Antibody replacements against a bacterial DNA polymerase beta domain protein

The target is a bacterial DNA polymerase beta domain protein region, and the binder is an antibody Fv with a heavy chain (HC) and a light chain (LC). Nothing here is measured in a laboratory: both the structures and the effect of each change are computed.

Target sequence: MKTPLALPIKIPIVKLKDFCQRNEIDKLSLFGSVLREDFTPESDVDLLVEFAKGKTPGLAIVDLQDELSQMLGREVDLRTPAELSHFFRERVLSEAVIIYAKN

Starting design: VH: QVQLLESGAVLARPGTSVKISCKASGFTVTNYIMHWVKQRPGQGLEWIGGNVSPYRSPMYDPKFQGRVTITADTSTSTVFMELSSLRSEDTAVYYCARTDLSSLAYWGQGTLVTVSS VL: DIQMTQSPSSLSASVGDRVTITCKASQDIDDYLSWYQQKPEKAPKSLIYYADQLEDGVPSRFSGSGSGTDYTLTISSLQPEDFATYYCLQTYGTPPTFGGGTKVEIK

Numbering runs sequentially along each chain. Binder residues are marked HC or LC, and unmarked residues belong to the target.

The starting design lays its HC loops against target residues 93 to 99, the loop at Leu35, and Leu5 to Leu7. Its LC meets the N-terminal region from Pro4 to Lys17, with a salt bridge from LC Asp30 to Lys10. Each trial is built on, and compared with, the best design so far.

Trial 1. HC N31V/Y55S changes two CDRs. HC Asn31, in CDR-H1, hydrogen-bonds to the backbone of Leu93, Ser94 and Ala96 and meets Ile98 through both backbone pairing and packing, while HC Tyr55, in CDR-H2, rests on Glu95. The variant is predicted to bind more weakly. It has no reliable pose, and either replacement could be responsible.

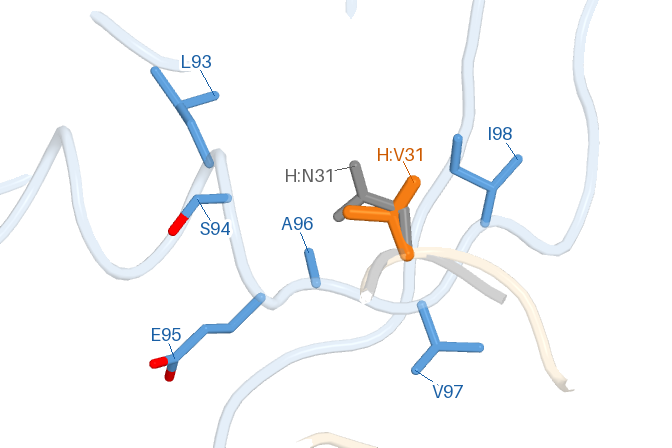
HC N31V near target Leu93 to Ile98, with the old side chain gray, the new one orange and target residues blue. Dashes in these pictures mark polar contacts in a single prediction; the description keeps to bonds found in a majority of the models.

Trial 2. HC N31I alone exchanges that hydrogen-bonding amide for a branched hydrocarbon. The calculation disfavors it. The complex is again uncertain, plausibly because isoleucine cannot satisfy the target's exposed backbone groups.

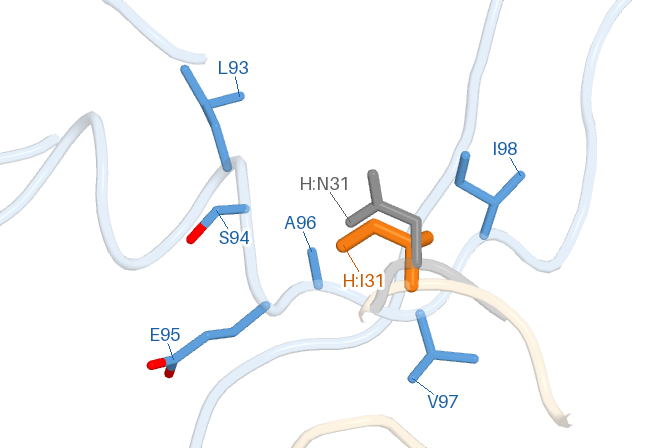
HC N31I laid onto the earlier design's pose, beside target Leu93 to Ile98.

Trial 3. HC N31Y puts an aromatic ring with a hydroxyl at the same backbone-facing site. This is a poorer predicted binder. No dependable pose emerges, and with valine, isoleucine and tyrosine all faring badly, the site seems to need asparagine's compact amide.

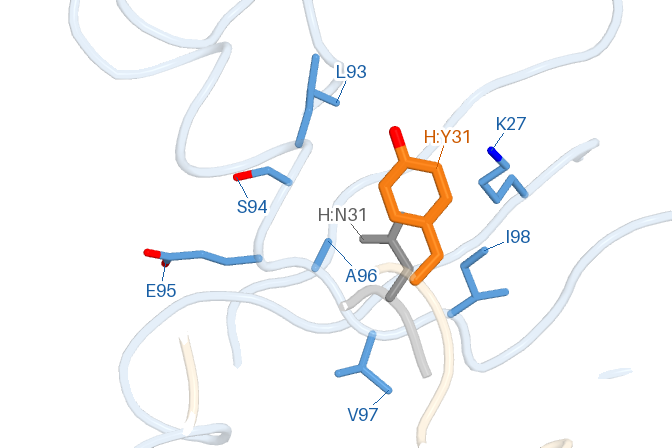
HC N31Y with target Lys27 and Leu93 to Ile98.

Trial 4. LC P96F replaces a CDR-L3 proline that only grazes Leu5. The variant is predicted to bind more tightly and is carried forward. LC Phe96 packs against Leu5 and Ala6, and covering these nonpolar residues probably outweighs the lost contact between LC Tyr49 and Ile13.

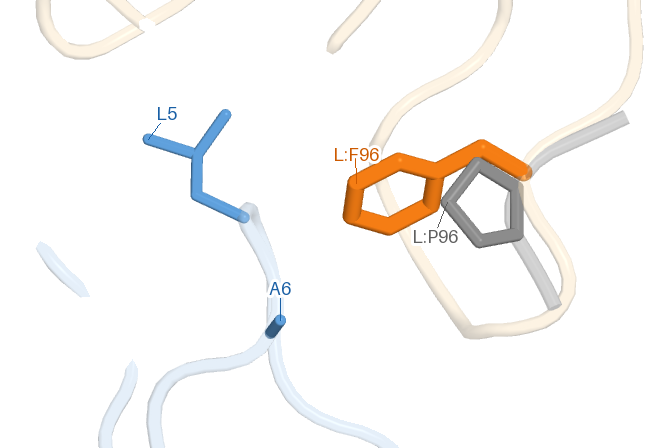
LC P96F beside target Leu5 and Ala6.

Trial 5. HC S53G/R56Y/S57V reworks CDR-H2. In the best design so far, HC Ser53 hydrogen-bonds to the Leu35 backbone and HC Ser57 to Glu37. HC Arg56 lies along Leu35 to Glu37, bonding to the Arg36 backbone and forming a salt bridge with Glu37. Predicted binding is far weaker. The pose becomes unreliable, perhaps because so much polar pairing disappears at once.

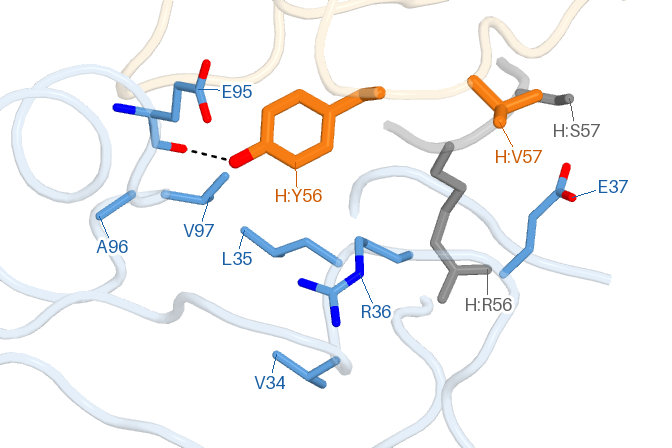
HC R56Y/S57V near target Leu35, Arg36 and Glu37.

Trial 6. HC S53G/L101F removes the serine that bonds to Leu35 and enlarges a CDR-H3 leucine resting on Ile13. Predicted binding is about the same, and the pair is not kept. HC Gly53 makes no lasting contact, while HC Phe101 reaches Ile13, Lys17 and Tyr100. A loss and a gain may cancel, or neither may matter much.

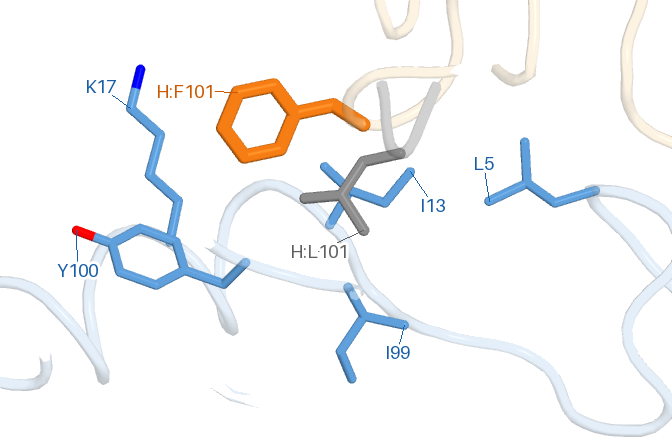
HC L101F among target Ile13, Lys17 and Tyr100.

Trial 7. HC I33N/V52I and LC F96W alter three nonpolar contacts: HC Ile33 with Leu7 and Val97, HC Val52 with Ala6, and LC Phe96 with Leu5 and Ala6. The combination is expected to hurt badly. It yields no trustworthy pose. A polar amide in a greasy patch or crowding by tryptophan could explain this, but neither is tested alone.

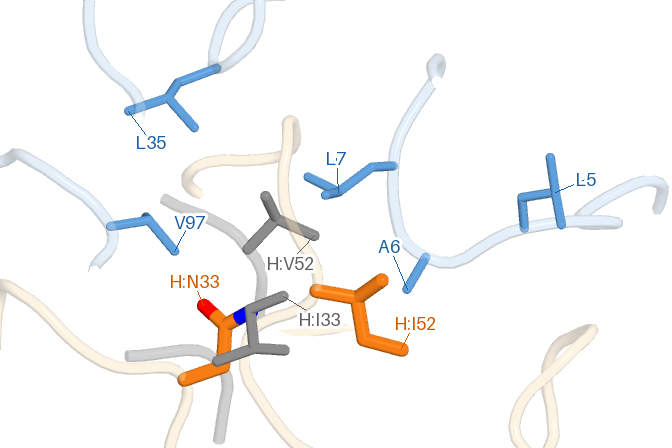
HC I33N/V52I near target Ala6, Leu7 and Val97.

Trial 8. HC T28Q/Y55D/S102V touches all three HC CDRs. HC Thr28 brushes Ser94, HC Tyr55 packs on Arg36 and Glu95 and hydrogen-bonds to the latter, and HC Ser102 meets Ile13. The calculation sees little difference, so the set is dropped. HC Gln28 has no persistent contact, HC Val102 still meets Ile13, and HC Asp55 brings negative charge close to Glu95. Several other contacts vanish, leaving the tolerance unexplained.

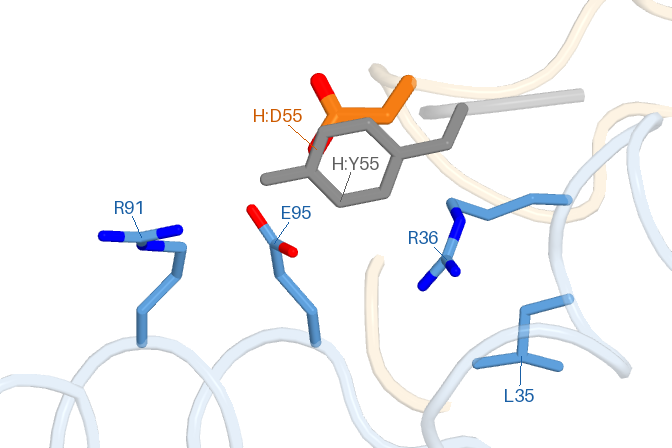
HC Y55D near target Arg36, Arg91 and Glu95.

Trial 9. LC Y92D swaps a CDR-L3 tyrosine that packs against and hydrogen-bonds to Lys10. The calculation favors it, making this the best design so far. LC Asp92 instead forms a salt bridge with Lys2, which likely helps secure the target's N-terminus. Elsewhere, HC Tyr55 gains a hydrogen bond to Arg91.

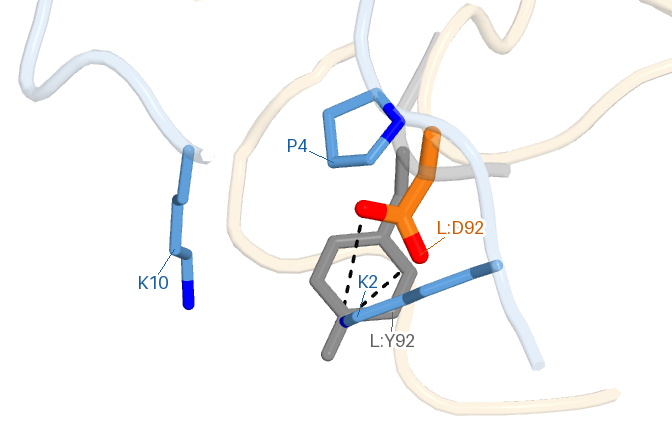
LC Y92D with target Lys2, Pro4 and Lys10.

Trial 10. LC Y32H changes a CDR-L1 tyrosine that lies against Pro4, Leu5 and Lys10 and hydrogen-bonds to the Ile11 backbone. The result is a much poorer predicted binder. LC His32 retains only Pro4, apparently too short to span the site, and new packing by HC Leu101 and LC Thr91 does not compensate.

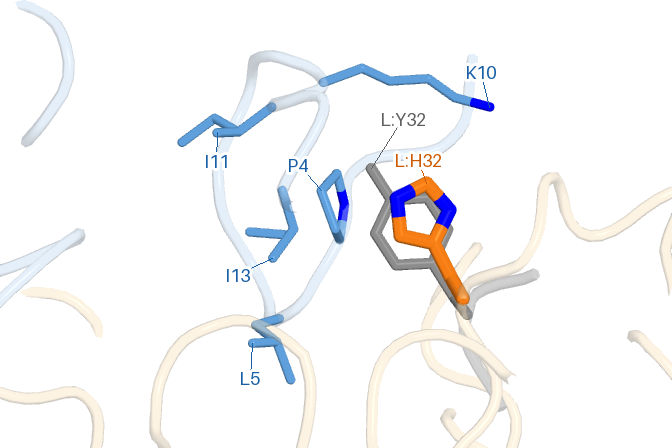
LC Y32H near target Pro4, Leu5, Lys10 and Ile11.

Trial 11. HC Y55F removes the hydroxyl from a tyrosine that hydrogen-bonds to Arg91 and Glu95 and packs on Arg36 and Glu95. This is expected to help, and it stays. HC Phe55 keeps only the Glu95 packing, so the contacts do not explain the gain. As in trial 8, the tyrosine's hydrogen bonding looks dispensable.

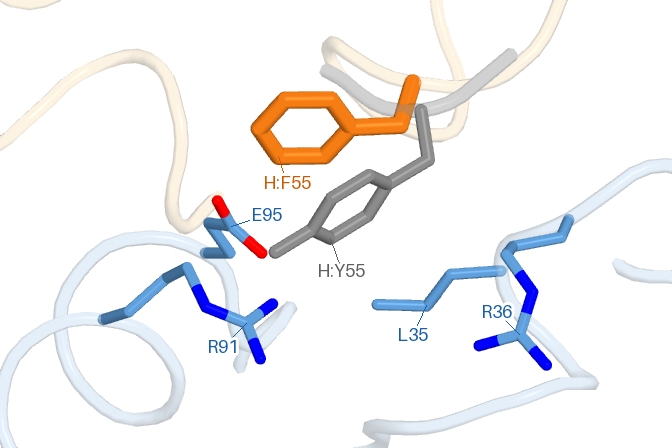
HC Y55F near target Arg36, Arg91 and Glu95.

Trial 12. HC T99L and LC T91F enlarge two CDR3 threonines. HC Thr99 has no stable target contact, and LC Thr91 pairs backbone to backbone with Leu5. Tighter binding is predicted, and both are retained. Both new side chains pack on Leu5, as HC Ser102 now does, and the backbone bond survives. Fuller burial of Leu5 is the likely benefit, though the credit cannot be divided.

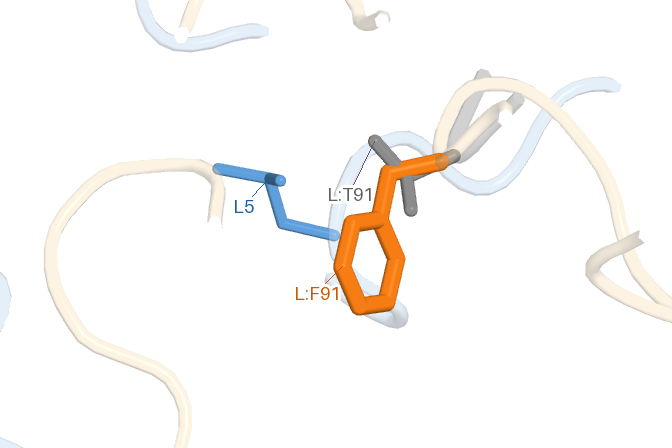
LC T91F beside target Leu5.

Trial 13. HC V52I, this time alone, adds a carbon to the CDR-H2 valine touching Ala6. The prediction hardly moves, and valine remains. HC Ile52 still contacts just Ala6, which suggests it was not the main problem in trial 7.

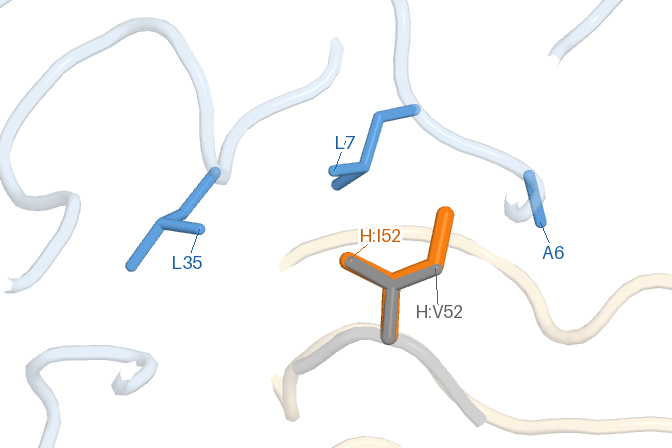
HC V52I near target Ala6, Leu7 and Leu35.

Trial 14. LC D28E lengthens a CDR-L1 acid that scarcely reaches Lys2. Predicted binding is essentially unchanged, so it is set aside. LC Glu28 makes a backbone hydrogen bond with Lys2 but no salt bridge, so the extra length seems to offer little.

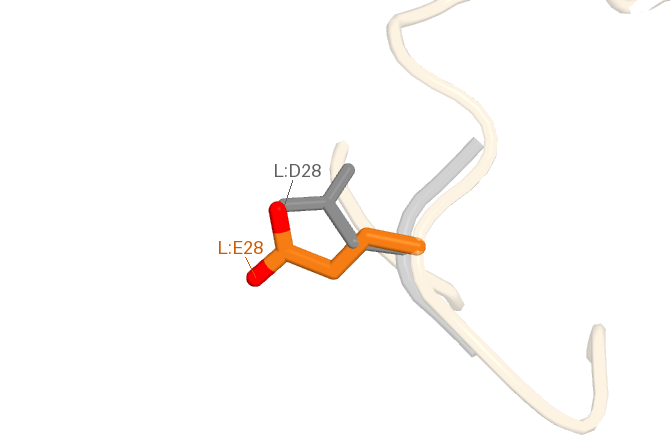
LC D28E, with no target residue close enough to be drawn.

Trial 15. HC V52I and LC Y50R/F91E alter the valine on Ala6, a CDR-L2 tyrosine on Ile13 and Val14, and the phenylalanine on Leu5. The calculation strongly disfavors them. HC Ile52 adds Leu7, but LC Arg50 keeps only Val14, and LC Glu91 loses the backbone bond and most contact with Leu5. Charge beside that leucine is a plausible culprit, though it is not isolated.

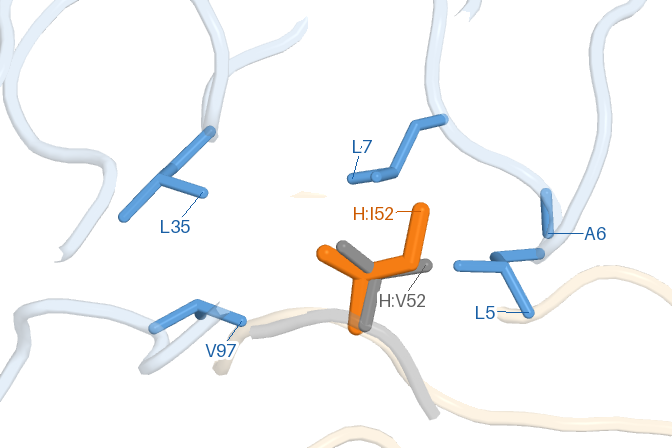
HC V52I near target Leu5, Ala6 and Leu7.

Trial 16. HC L99S shrinks the CDR-H3 leucine that packs on Leu5. The variant is predicted to bind much more weakly. HC Ser99 still touches Leu5, but HC Ser102 loses it and HC Met59 loses Thr3, while HC Leu101 gains Ile11 and Ile99. Together with trial 12, this suggests that leucine encloses Leu5 better than a small polar residue does.

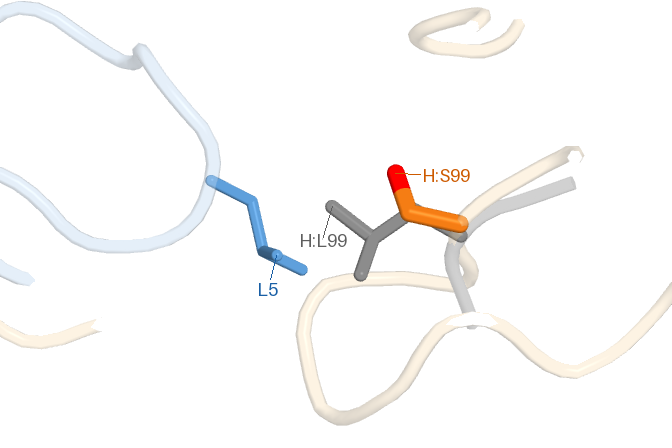
HC L99S beside target Leu5.

Trial 17. HC V52I and LC Y50S/D56E change the valine on Ala6, the tyrosine on Ile13 and Val14, and a CDR-L2 aspartate hydrogen-bonded to Asn103. This is a better predicted binder, and all three are kept. HC Ile52 now spans Ala6, Leu7 and Leu35, HC Arg56 gains Pro8, and both new LC residues make only glancing contact. Since HC V52I alone was neutral, loosening CDR-L2 may let the HC settle closer.

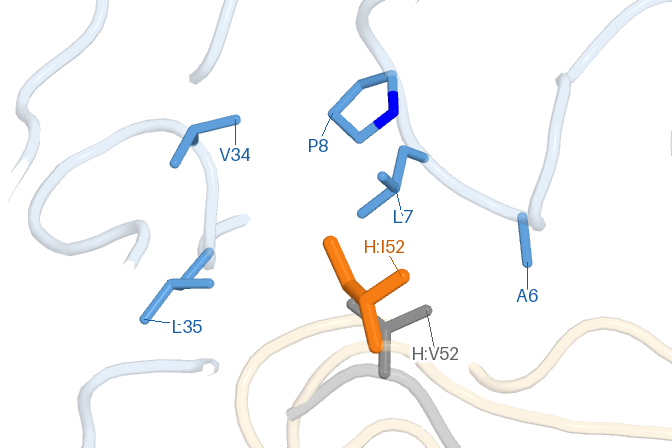
HC V52I among target Ala6, Leu7, Pro8 and Leu35.

Trial 18. HC Y32M replaces the CDR-H1 ring that rests on Ile98. It is expected to hurt severely. The pose can no longer be trusted, perhaps because flexible methionine supports neither Ile98 nor the neighboring HC Asn31 as a ring does.

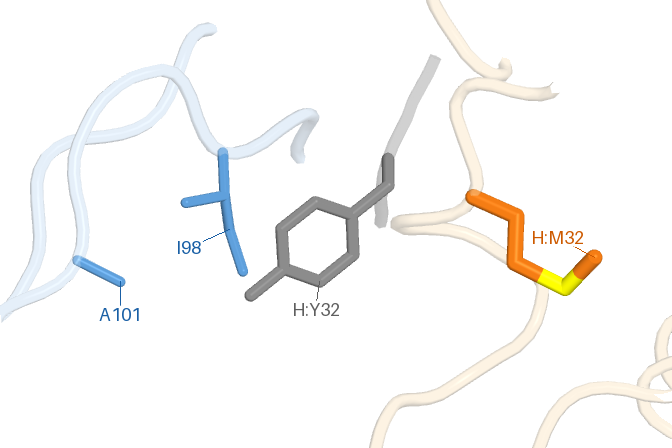
HC Y32M laid onto the earlier design's pose, near target Ile98 and Ala101.

The best design overall is that of trial 17, carrying HC V52I/Y55F/T99L and LC Y50S/D56E/T91F/Y92D/P96F. Its interface is confidently modelled, and its predicted binding is far better than that of the start.

Final design: VH: QVQLLESGAVLARPGTSVKISCKASGFTVTNYIMHWVKQRPGQGLEWIGGNISPFRSPMYDPKFQGRVTITADTSTSTVFMELSSLRSEDTAVYYCARLDLSSLAYWGQGTLVTVSS VL: DIQMTQSPSSLSASVGDRVTITCKASQDIDDYLSWYQQKPEKAPKSLIYSADQLEEGVPSRFSGSGSGTDYTLTISSLQPEDFATYYCLQFDGTPFTFGGGTKVEIK

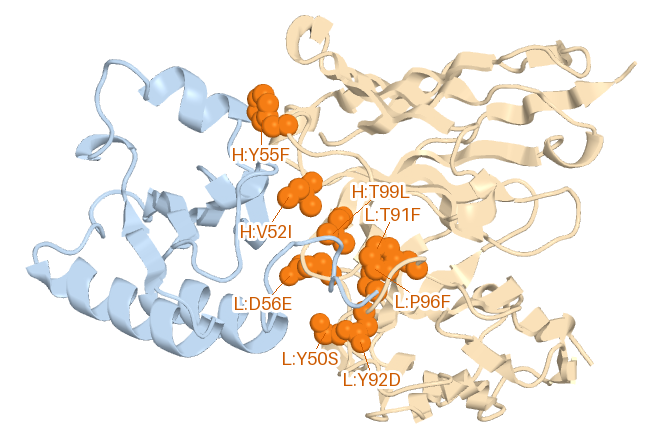
The final complex, with the target pale blue, the binder pale orange and side chains that differ from the start as orange spheres.

For this target, the predictions favor a nonpolar enclosure around Leu5 to Leu7: leucine at HC 99, phenylalanine at LC 91 and LC 96, and isoleucine at HC 33 and, alongside the CDR-L2 changes, HC 52. They also favor polar partners in particular places. These are asparagine at HC 31 for the backbone of Leu93, Ser94 and Ala96, tyrosine at LC 32 for the Ile11 backbone, and aspartate at LC 92 for Lys2. Tyrosine suits HC 32 beside Ile98, while phenylalanine is preferred at HC 55.

The calculations argue against hydrophobic replacements at HC 31, giving up either chain's Tyr32, and shrinking HC Leu99. Less certainly, since these came in combinations, they discourage charge beside Leu5 and stripping HC Arg56 and HC Ser57 from the Glu37 loop.